The target is a GIY-YIG domain-containing protein from Atribacterota, possibly a single domain of it.

Target sequence: MSTYLLFLKLPKITNIPVGKLGQFSFPAGQYIYVGRAKKNLETRLERHQRKNKTLHWHIDYLLHYAKLEKIITYDGNDECGLAKHLAFQPGITAPVSKFGSSDCSCGSHLFHLNGSHSSLGLPPGYTIFFNS

Starting antibody Fv, with its heavy chain (HC) and light chain (LC) each numbered sequentially: VH: DVQLQESGPSLVKPSQTLSLTCSVTGDSISSGFWSWIRKFPGNRLEYMGYVSSSGSTFYNPSLKSRISITRDTSKNQYYLDLNSVTTEDTATYYCANEYGLYWGQGTLVTVSA VL: DIVLTQSPATLSVTPGNSVSLSCRASQSVETNLHWYQQKSHESPRLLIKYASESVSGIPSRFRGRGRGTRFRLSINSVETEDFGMYFCQQGSESTVTFGGGTKLEIK

Folding the sequences together gives this model.
Amino acid sequence: MSTYLLFLKLPKITNIPVGKLGQFSFPAGQYIYVGRAKKNLETRLERHQRKNKTLHWHIDYLLHYAKLEKIITYDGNDECGLAKHLAFQPGITAPVSKFGSSDCSCGSHLFHLNGSHSSLGLPPGYTIFFNS
Amino acid sequence: DVQLQESGPSLVKPSQTLSLTCSVTGDSISSGFWSWIRKFPGNRLEYMGYVSSSGSTFYNPSLKSRISITRDTSKNQYYLDLNSVTTEDTATYYCANEYGLYWGQGTLVTVSA
Amino acid sequence: DIVLTQSPATLSVTPGNSVSLSCRASQSVETNLHWYQQKSHESPRLLIKYASESVSGIPSRFRGRGRGTRFRLSINSVETEDFGMYFCQQGSESTVTFGGGTKLEIK
């Protein structure tokens, strides 16, 4: 069981239908998505890097329009803890309630940062899987 | 309110293992990252590491061959073991949450023959 | 490791006057720098997070600024309860480190 963060750049404000959640207006800027993989972490992360794929997850809809810039991973299932850590930081909002969090009590696993994601305070001990 | 409290021996002999417990009330350690920090004589602070709710750990590289941080979510406690201590490990040991909003009161551990 | 250098080591002040404490990082931490106060026989208390962000319950006389490698904590109109140690801390990428501290004492 591993937890991962996807770092995305959306170059302009975009209206995106997100599966059954509805259609939302996404502001331009940096996004961070918190996900987990029970098995096959590398296969899951390689799939997120592909543009041409069947849309299954909420994040797939955003990845159609946003550029995936960085992926980091943590060992263990700390998805909710990392989501709470991100929500604690200044200048971070959750533009879509319950994004990617249907099976936990967290409000959302997708966060918007109007600034550089390199300024974030993340718990140490992660691995950089991908960095463009 | 979240409260953290350290417990364990105040005196440990050189070469032994220093073992401390942090008891957490008012929040569950089943989520988040839970840290140990120590303060040496002379007011120098050192981050020692964390354990996550899943049991994943990060250790300060200066300690990584000697340190173990574990947790028991059923007791809402997490633990520090520091092996092969010397007098240079004499310090006040704190447990804290990852944000530094909540700290324990600290416990002085003296390493002396 | 990122080394944090705090200056001055000791700062003597008459209550009512204002002070500015310095923290300098050996490489950029952008805004991932935090300030703590520790009074005698107490645990550290978080004053400022992310260089300049307020923390609930902390008096507004505490203000932080800075970005990159140079940071300052200002205390406007120092009160008698403000005397003690002040530490900066970073947690950008590799590990968490603290500065050596500044002692704020009564003149």
């Amino acid at each position: 069981m591993s937890t991962y963060l996807l770092f995305l750049k959306l170059p302009k404000i975009t209206n995106i239908p997100v599966g059954k959640l509805g259609q939302f207006s996404f502001p331009a800027g940096q996004y961070i998505y918190v996900g987990r993989a029970k098995k096959n972490l590398e296969t899951r992360l390689e799939r997120h890097q592909r543009k041409n794929k069947t849309l299954h997850w909420h994040i797939d809809y955003l990845l159609h329009y946003a550029k995936l810039e960085k992926i980091i991973t943590y060992d263990g299932n700390d998805e909710c803890g990392l989501a709470k850590h991100l929500a604690f930081q200044p200048g971070i909002t959750a533009p879509v309630s319950k994004f990617g969090s249907s099976d936990c009590s967290c409000g959302s696993h997708l966060f918007h940062l109007n600034g550089s994601h390199s300024s974030l305070g993340l718990p140490p001990g992660y691995t950089i899987f991908f960095n463009s | 309110d979240v409260q953290l409290q350290e417990s364990g021996p105040s005196l440990v002999k050189p070469s032994q293992t220093l073992s401390l417990t942090c008891s957490v009330t008012g929040d569950s350690i089943s989520s988040g990252f839970w840290s140990w920090i120590r303060k040496f004589p002379g007011n120098r602070l050192e981050y020692m590491g964390y354990v996550s709710s899943s049991g994943s750990t990060f250790y300060n590289p200066s300690l990584k061959s000697r340190i173990s941080i574990t947790r028991d979510t059923s007791k809402n406690q997490y633990y520090l073991d520091l092996n092969s201590v010397t007098t240079e490990d004499t310090a006040t040991y704190y447990c804290a949450n990852e944000y530094g909003l909540y700290w324990g009161q600290g416990t002085l551990v003296t390493v002396s023959a | 490791d990122i080394v944090l250098t705090q200056s001055p080591a000791t700062l003597s002040v008459t209550p009512g006057n204002s002070v500015s404490l310095s923290c300098r990082a050996s490489q950029s931490v952008e805004t991932n720098l935090h300030w703590y106060q520790q009074k005698s026989h107490e645990s550290p208390r978080l004053l400022i997070k992310y260089a300049s962000e307020s923390v609930s319950g902390i008096p507004s006389r505490f203000r932080g600024r800075g970005r990159g490698t140079r940071f300052r904590l200002s205390i406007n109109s120092v009160e008698t309860e403000d005397f003690g140690m002040y530490f900066c801390q970073q947690g950008s990428e590799s590990t968490v480190t603290f500065g050596g501290g500044t002692k704020l004492e009564i003149k």

All structures and binding effects described here are computed, and however plausible, none has been measured.

The first step changes Y to L at HC position 50, in CDR-H2. The tyrosine lies against target P123 and P124 and hydrogen bonds to the backbone of P124. Predicted binding is reduced, and the starting design remains the parent sequence. The variant cannot be placed reliably on the target, so its contacts are unknown. Leucine is hydrophobic, but it probably cannot replace a flat ring against the prolines, and it has no hydroxyl to offer the backbone.

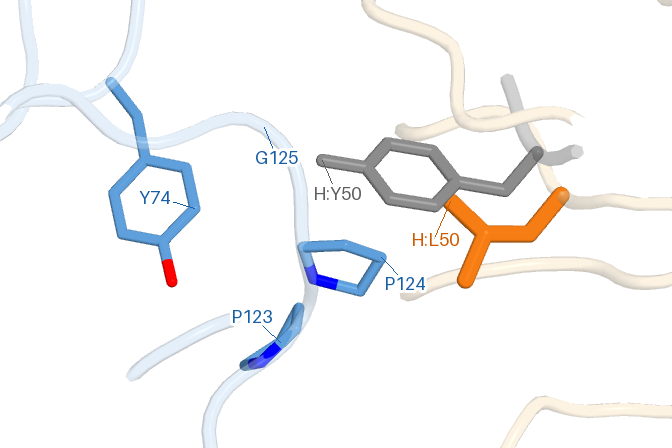
Y to L at HC 50 near target Y74, P123, P124 and G125, with the old side chain gray, the new one orange and target residues blue. The close-ups each come from a single predicted structure, whose polar contacts are dashed; a bond that most other predictions lack is treated as absent in the text.

Next comes S to Y at LC position 92, in CDR-L3, where the serine makes no consistent contact with the target. This variant is predicted to bind better and becomes the parent sequence. The tyrosine only grazes target S118. Elsewhere, HC D27 gains a salt bridge to target K84 and LC L46 meets target F88, while HC E98 loses its hydrogen bond to target H85. So light a touch hardly explains the gain, which may come from adjustments across the interface.

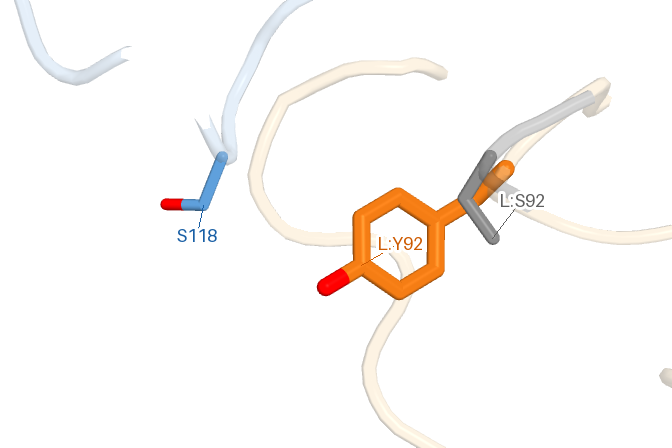
S to Y at LC 92, with target S118.

In CDR-H2, S changes to R at HC position 54. The serine sits against target G76 and N77 and hydrogen bonds to target D78 through both its side chain and its backbone. Predicted binding is greatly reduced, and no dependable model of the complex emerges. An arginine near an aspartate looks attractive by charge, but such a long side chain probably cannot fit where the two loops approach so closely.

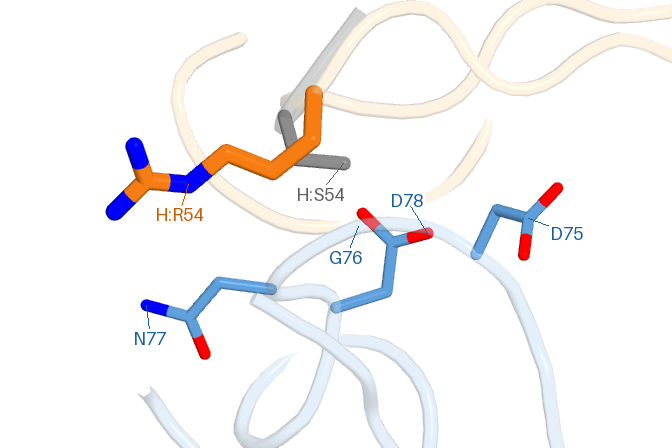
S to R at HC 54, with target D75, G76, N77 and D78.

The following step makes S to T at HC position 52, another CDR-H2 serine that hydrogen bonds to target D78. The variant is predicted to bind much worse. Its placement on the target is uncertain. Threonine keeps the hydroxyl, so the likely problem is its extra methyl group, which could crowd the site or turn the hydroxyl away from the carboxylate.

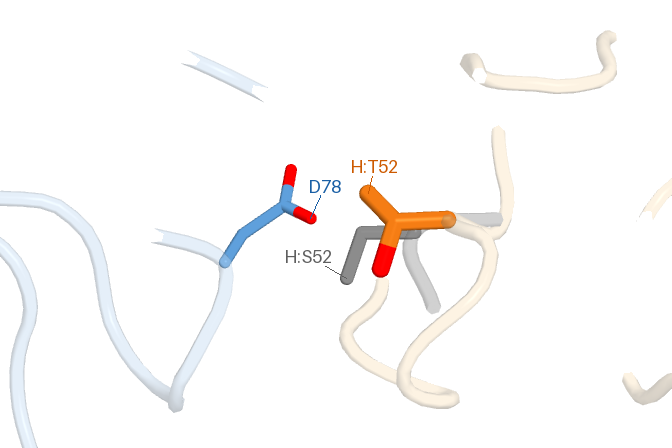
S to T at HC 52, with target D78.

Back at HC position 54, S changes to N, again replacing the serine that touches target G76 and N77 and bonds to D78. Predicted binding falls sharply, with no reliable structure to inspect. Asparagine is polar and far shorter than arginine, yet it fares badly too. Together the two results suggest that this position needs serine's small size and the short reach of its hydroxyl.

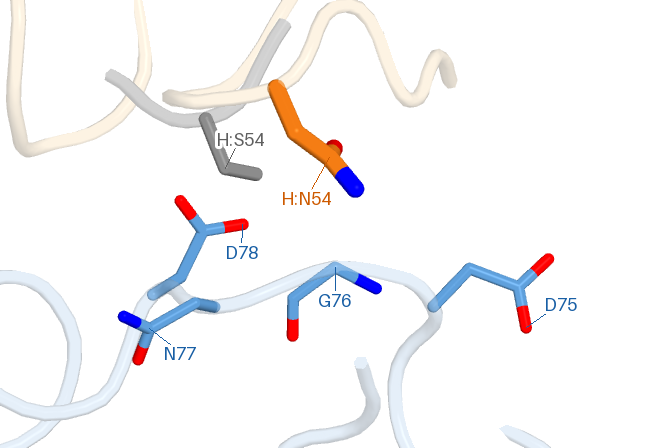
S to N at HC 54, with target D75, G76, N77 and D78.

Turning to CDR-H3, the next change is Y to S at HC position 99. In the parent sequence this ring rests on H85 and F88 of the target helix. The variant is predicted to bind worse and is set aside. Serine still touches F88 but no longer reaches H85, and LC L46 also loses F88. With the antibody seated this way, the ring appears to provide helix coverage that a small side chain cannot.

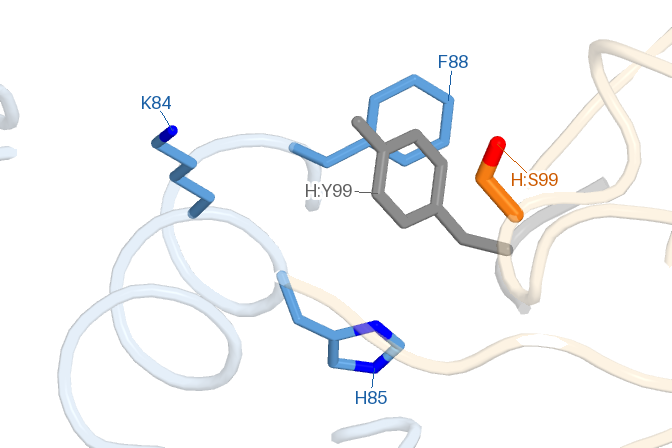
Y to S at HC 99, with target K84, H85 and F88.

At HC position 58, in CDR-H2, F changes to M. The phenylalanine lies over target P124 and G125. A large reduction in predicted binding follows, and the model settles on no trustworthy arrangement. Proline and glycine present a shallow surface that suits a rigid aromatic face, and flexible methionine probably covers it less well.

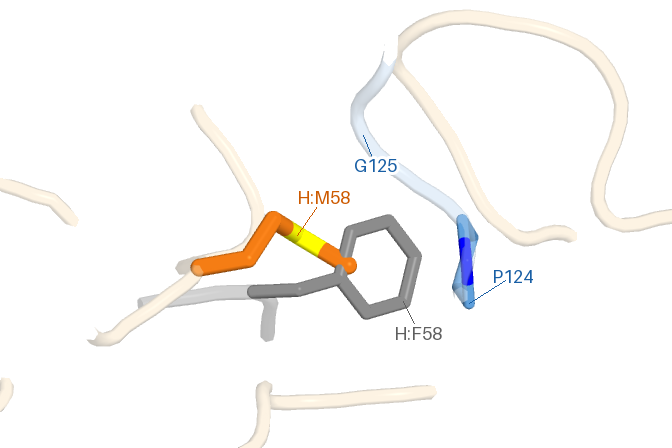
F to M at HC 58, with target P124 and G125.

Another step at HC position 50 changes Y to R, removing the ring on target P123 and P124 and its hydrogen bond to the P124 backbone. Predicted binding is strongly reduced, and the binding geometry is unresolved. Arginine can donate hydrogen bonds, but it would bring a charge onto a largely nonpolar patch. Since leucine also loses ground, the site seems to favor tyrosine's combination of ring and hydroxyl.

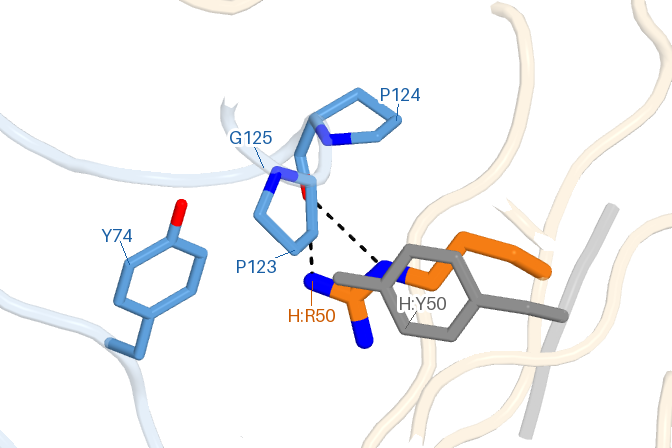
Y to R at HC 50, with target Y74, P123, P124 and G125.

In CDR-L1, N changes to W at LC position 32. The asparagine just brushes target S119, L120 and G121. This variant is predicted to bind far worse. Tryptophan does find contacts, with target L122 and Y126, but the HC gives up three interactions with the target: the salt bridge from D27 to K84, S54 against G76, and E98 against H85. The bulky ring probably makes room for itself by displacing the rest of the antibody.

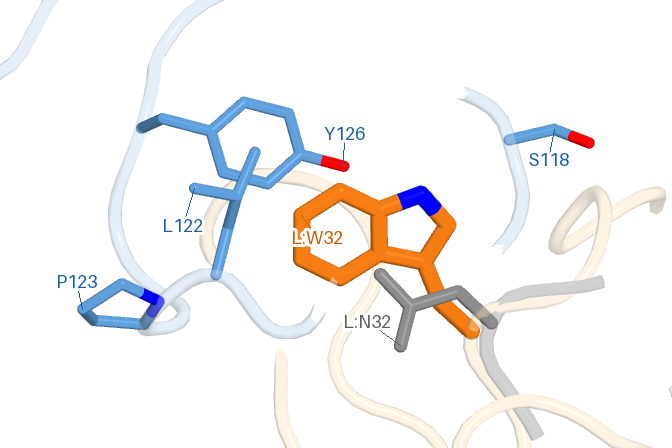
N to W at LC 32, with the old binder overlaid on the new pose and target S118, L122, P123 and Y126 drawn.

Nearby, E changes to Y at LC position 30. The glutamate hydrogen bonds to target S118 and to the backbone of S119. Predicted binding is reduced. Tyrosine leans on S118 but makes neither bond. HC E98 regains its hydrogen bond to target H85, while the HC D27 salt bridge and the LC L46 contact with target F88 disappear. In this pose, the polar loop seems better served by a carboxylate than by a ring.

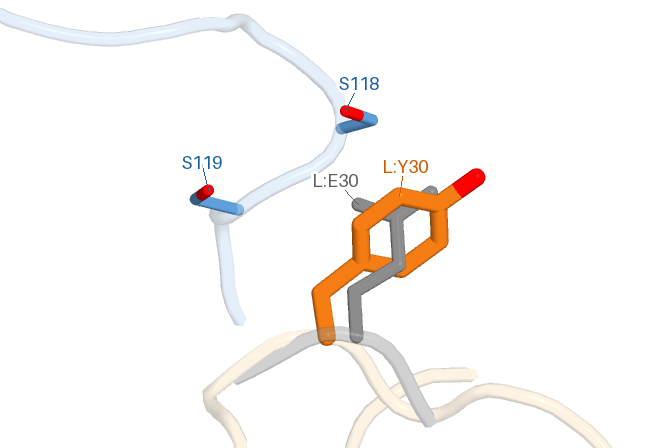
E to Y at LC 30, with target S118 and S119.

The next step changes E to H at LC position 93, in CDR-L3, where the glutamate has only a marginal contact with target Y126. The result is much worse predicted binding, without a credible placement of the antibody. The original contact does not explain so large a loss. The charge or shape of glutamate may help position this loop.

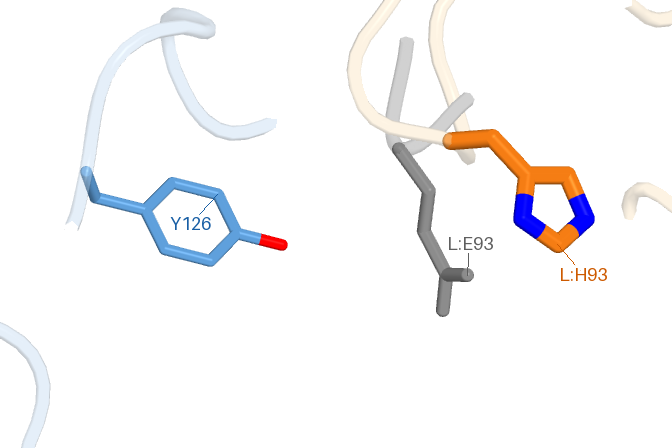
E to H at LC 93, with target Y126.

In the same loop, G changes to N at LC position 91. The glycine has no persistent contact with the target. Predicted binding is essentially unchanged, so the parent sequence keeps glycine. Asparagine adds a hydrogen bond to the backbone of target G121. Its benefit may be canceled by the cost of stripping water from the amide or by the loss of glycine's flexibility.

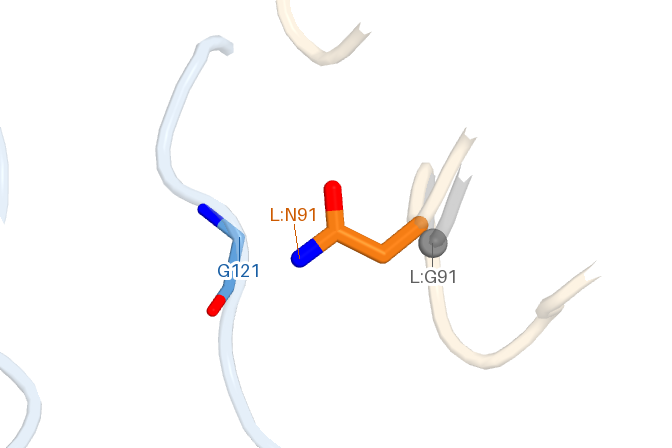
G to N at LC 91, with target G121.

At HC position 98, in CDR-H3, E changes to I. The glutamate currently rests against target H85. The variant is predicted to bind about as well as the parent sequence and is not carried forward. Isoleucine contacts target P123 instead, while LC L46 loses its contact with target F88 and LC K49 loses a hydrogen bond to that residue's backbone. The new nonpolar contact may roughly balance these losses.

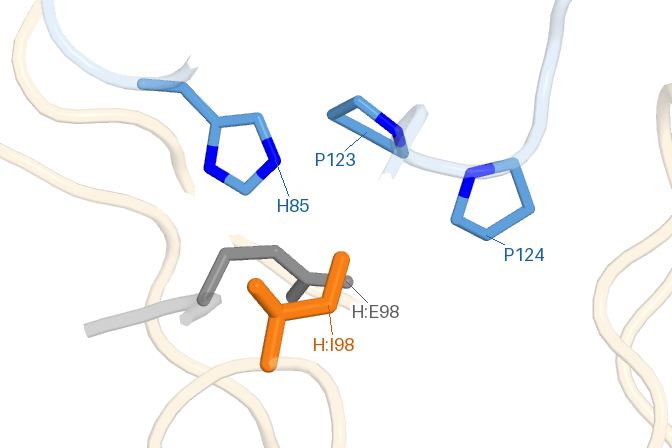
E to I at HC 98, with target H85, P123 and P124.

In CDR-H1, F changes to Y at HC position 33. This ring sits among target D78, G81, L82 and P123, bridging the helix and two loops. Predicted binding is improved, and the change joins LC Y92 in the parent sequence. Tyrosine hydrogen bonds to D78 and lies against D78, H85 and P123.

The antibody also shifts. HC S56 now touches target D78, HC Y99 reaches target G121, and LC Y50 meets target S119. Lost are the HC D27 salt bridge, the hydrogen bond from HC S53 to D78, and the HC S54 contact with target G76. The added hydroxyl likely helps by giving the carboxylate a partner while preserving the ring, though the new seating may contribute too.

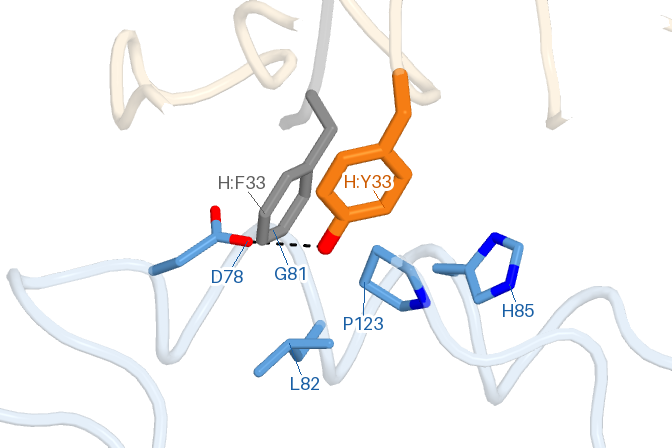
F to Y at HC 33, with target D78, G81, L82, H85 and P123.

On this new parent sequence, S to T at HC position 52 is tried again. The serine still hydrogen bonds to target D78. The variant is predicted to bind far worse. Threonine touches D78 without bonding to it. HC Y33 gains a contact with target P124 but loses its own bond to D78 and its contact with target H85, and HC S56 also leaves D78. This supports the idea that one extra methyl disturbs the cluster of hydroxyls around the aspartate.

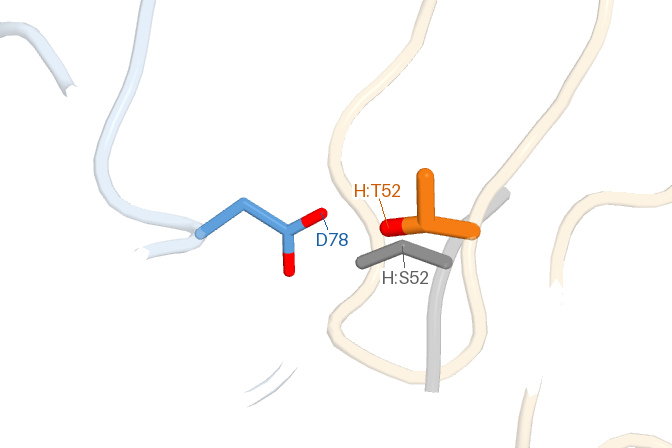
S to T at HC 52, with target D78.

Y to S at HC position 99 is also repeated. Since the shift, this tyrosine lies against target G121, L122 and P124 and hydrogen bonds to the backbones of G121 and L122. Predicted binding is improved, and the variant becomes the parent sequence. Serine makes no lasting target contact, while neighboring HC E98 gains one with P124. The contacts alone do not explain the gain. Perhaps the ring that was useful against the helix in the earlier pose keeps the target loop from settling in this one.

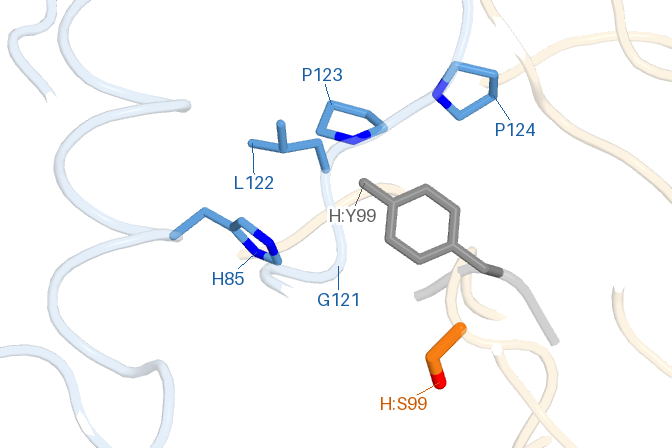
Y to S at HC 99, with target H85, G121, L122, P123 and P124.

The best design overall carries F to Y at HC 33, Y to S at HC 99 and S to Y at LC 92. It is predicted to bind far better than the starting antibody, with a confidently modelled interface.

Final sequence: VH: DVQLQESGPSLVKPSQTLSLTCSVTGDSISSGYWSWIRKFPGNRLEYMGYVSSSGSTFYNPSLKSRISITRDTSKNQYYLDLNSVTTEDTATYYCANESGLYWGQGTLVTVSA VL: DIVLTQSPATLSVTPGNSVSLSCRASQSVETNLHWYQQKSHESPRLLIKYASESVSGIPSRFRGRGRGTRFRLSINSVETEDFGMYFCQQGYESTVTFGGGTKLEIK

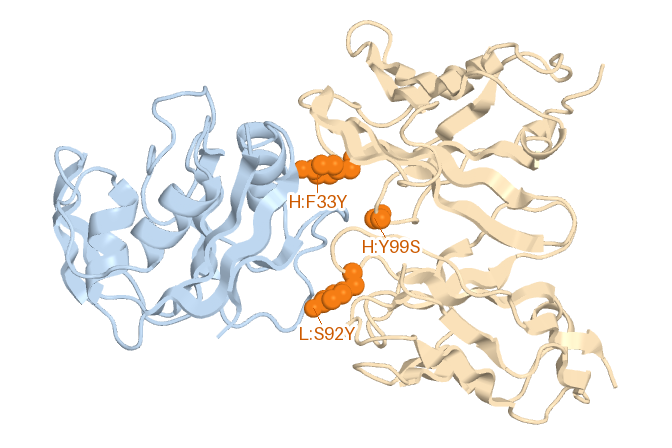
The whole final complex, with the target pale blue, the binder pale orange and side chains that differ from the start as orange spheres.

The predictions favor a binder built around two target features. The first is D78, which is best met by closely placed hydroxyls: small serines at HC 52 and 54, and a tyrosine at HC 33 that also reaches target L82, H85 and P123. The second is the stretch from P123 to G125, which favors aromatic faces, namely tyrosine at HC 50, bonded to the P124 backbone, and phenylalanine at HC 58.

CDR-L3 extends the final modelled interface. LC E93 and S94 form backbone hydrogen bonds with target Y126, and LC Y92 rests on target I128. The predictions favor glutamate over histidine at LC 93 and tyrosine over serine at LC 92. At HC 99 the preference depends on the pose, with serine favored once HC Y33 is present.

The changes to avoid are larger side chains at HC 52 and 54, even conservative ones, loss of the rings at HC 50 and 58, and bulky aromatics at LC 30 and 32, at least in the pose where they were tried. An added contact helps predicted binding only if the rest of the interface can accommodate it.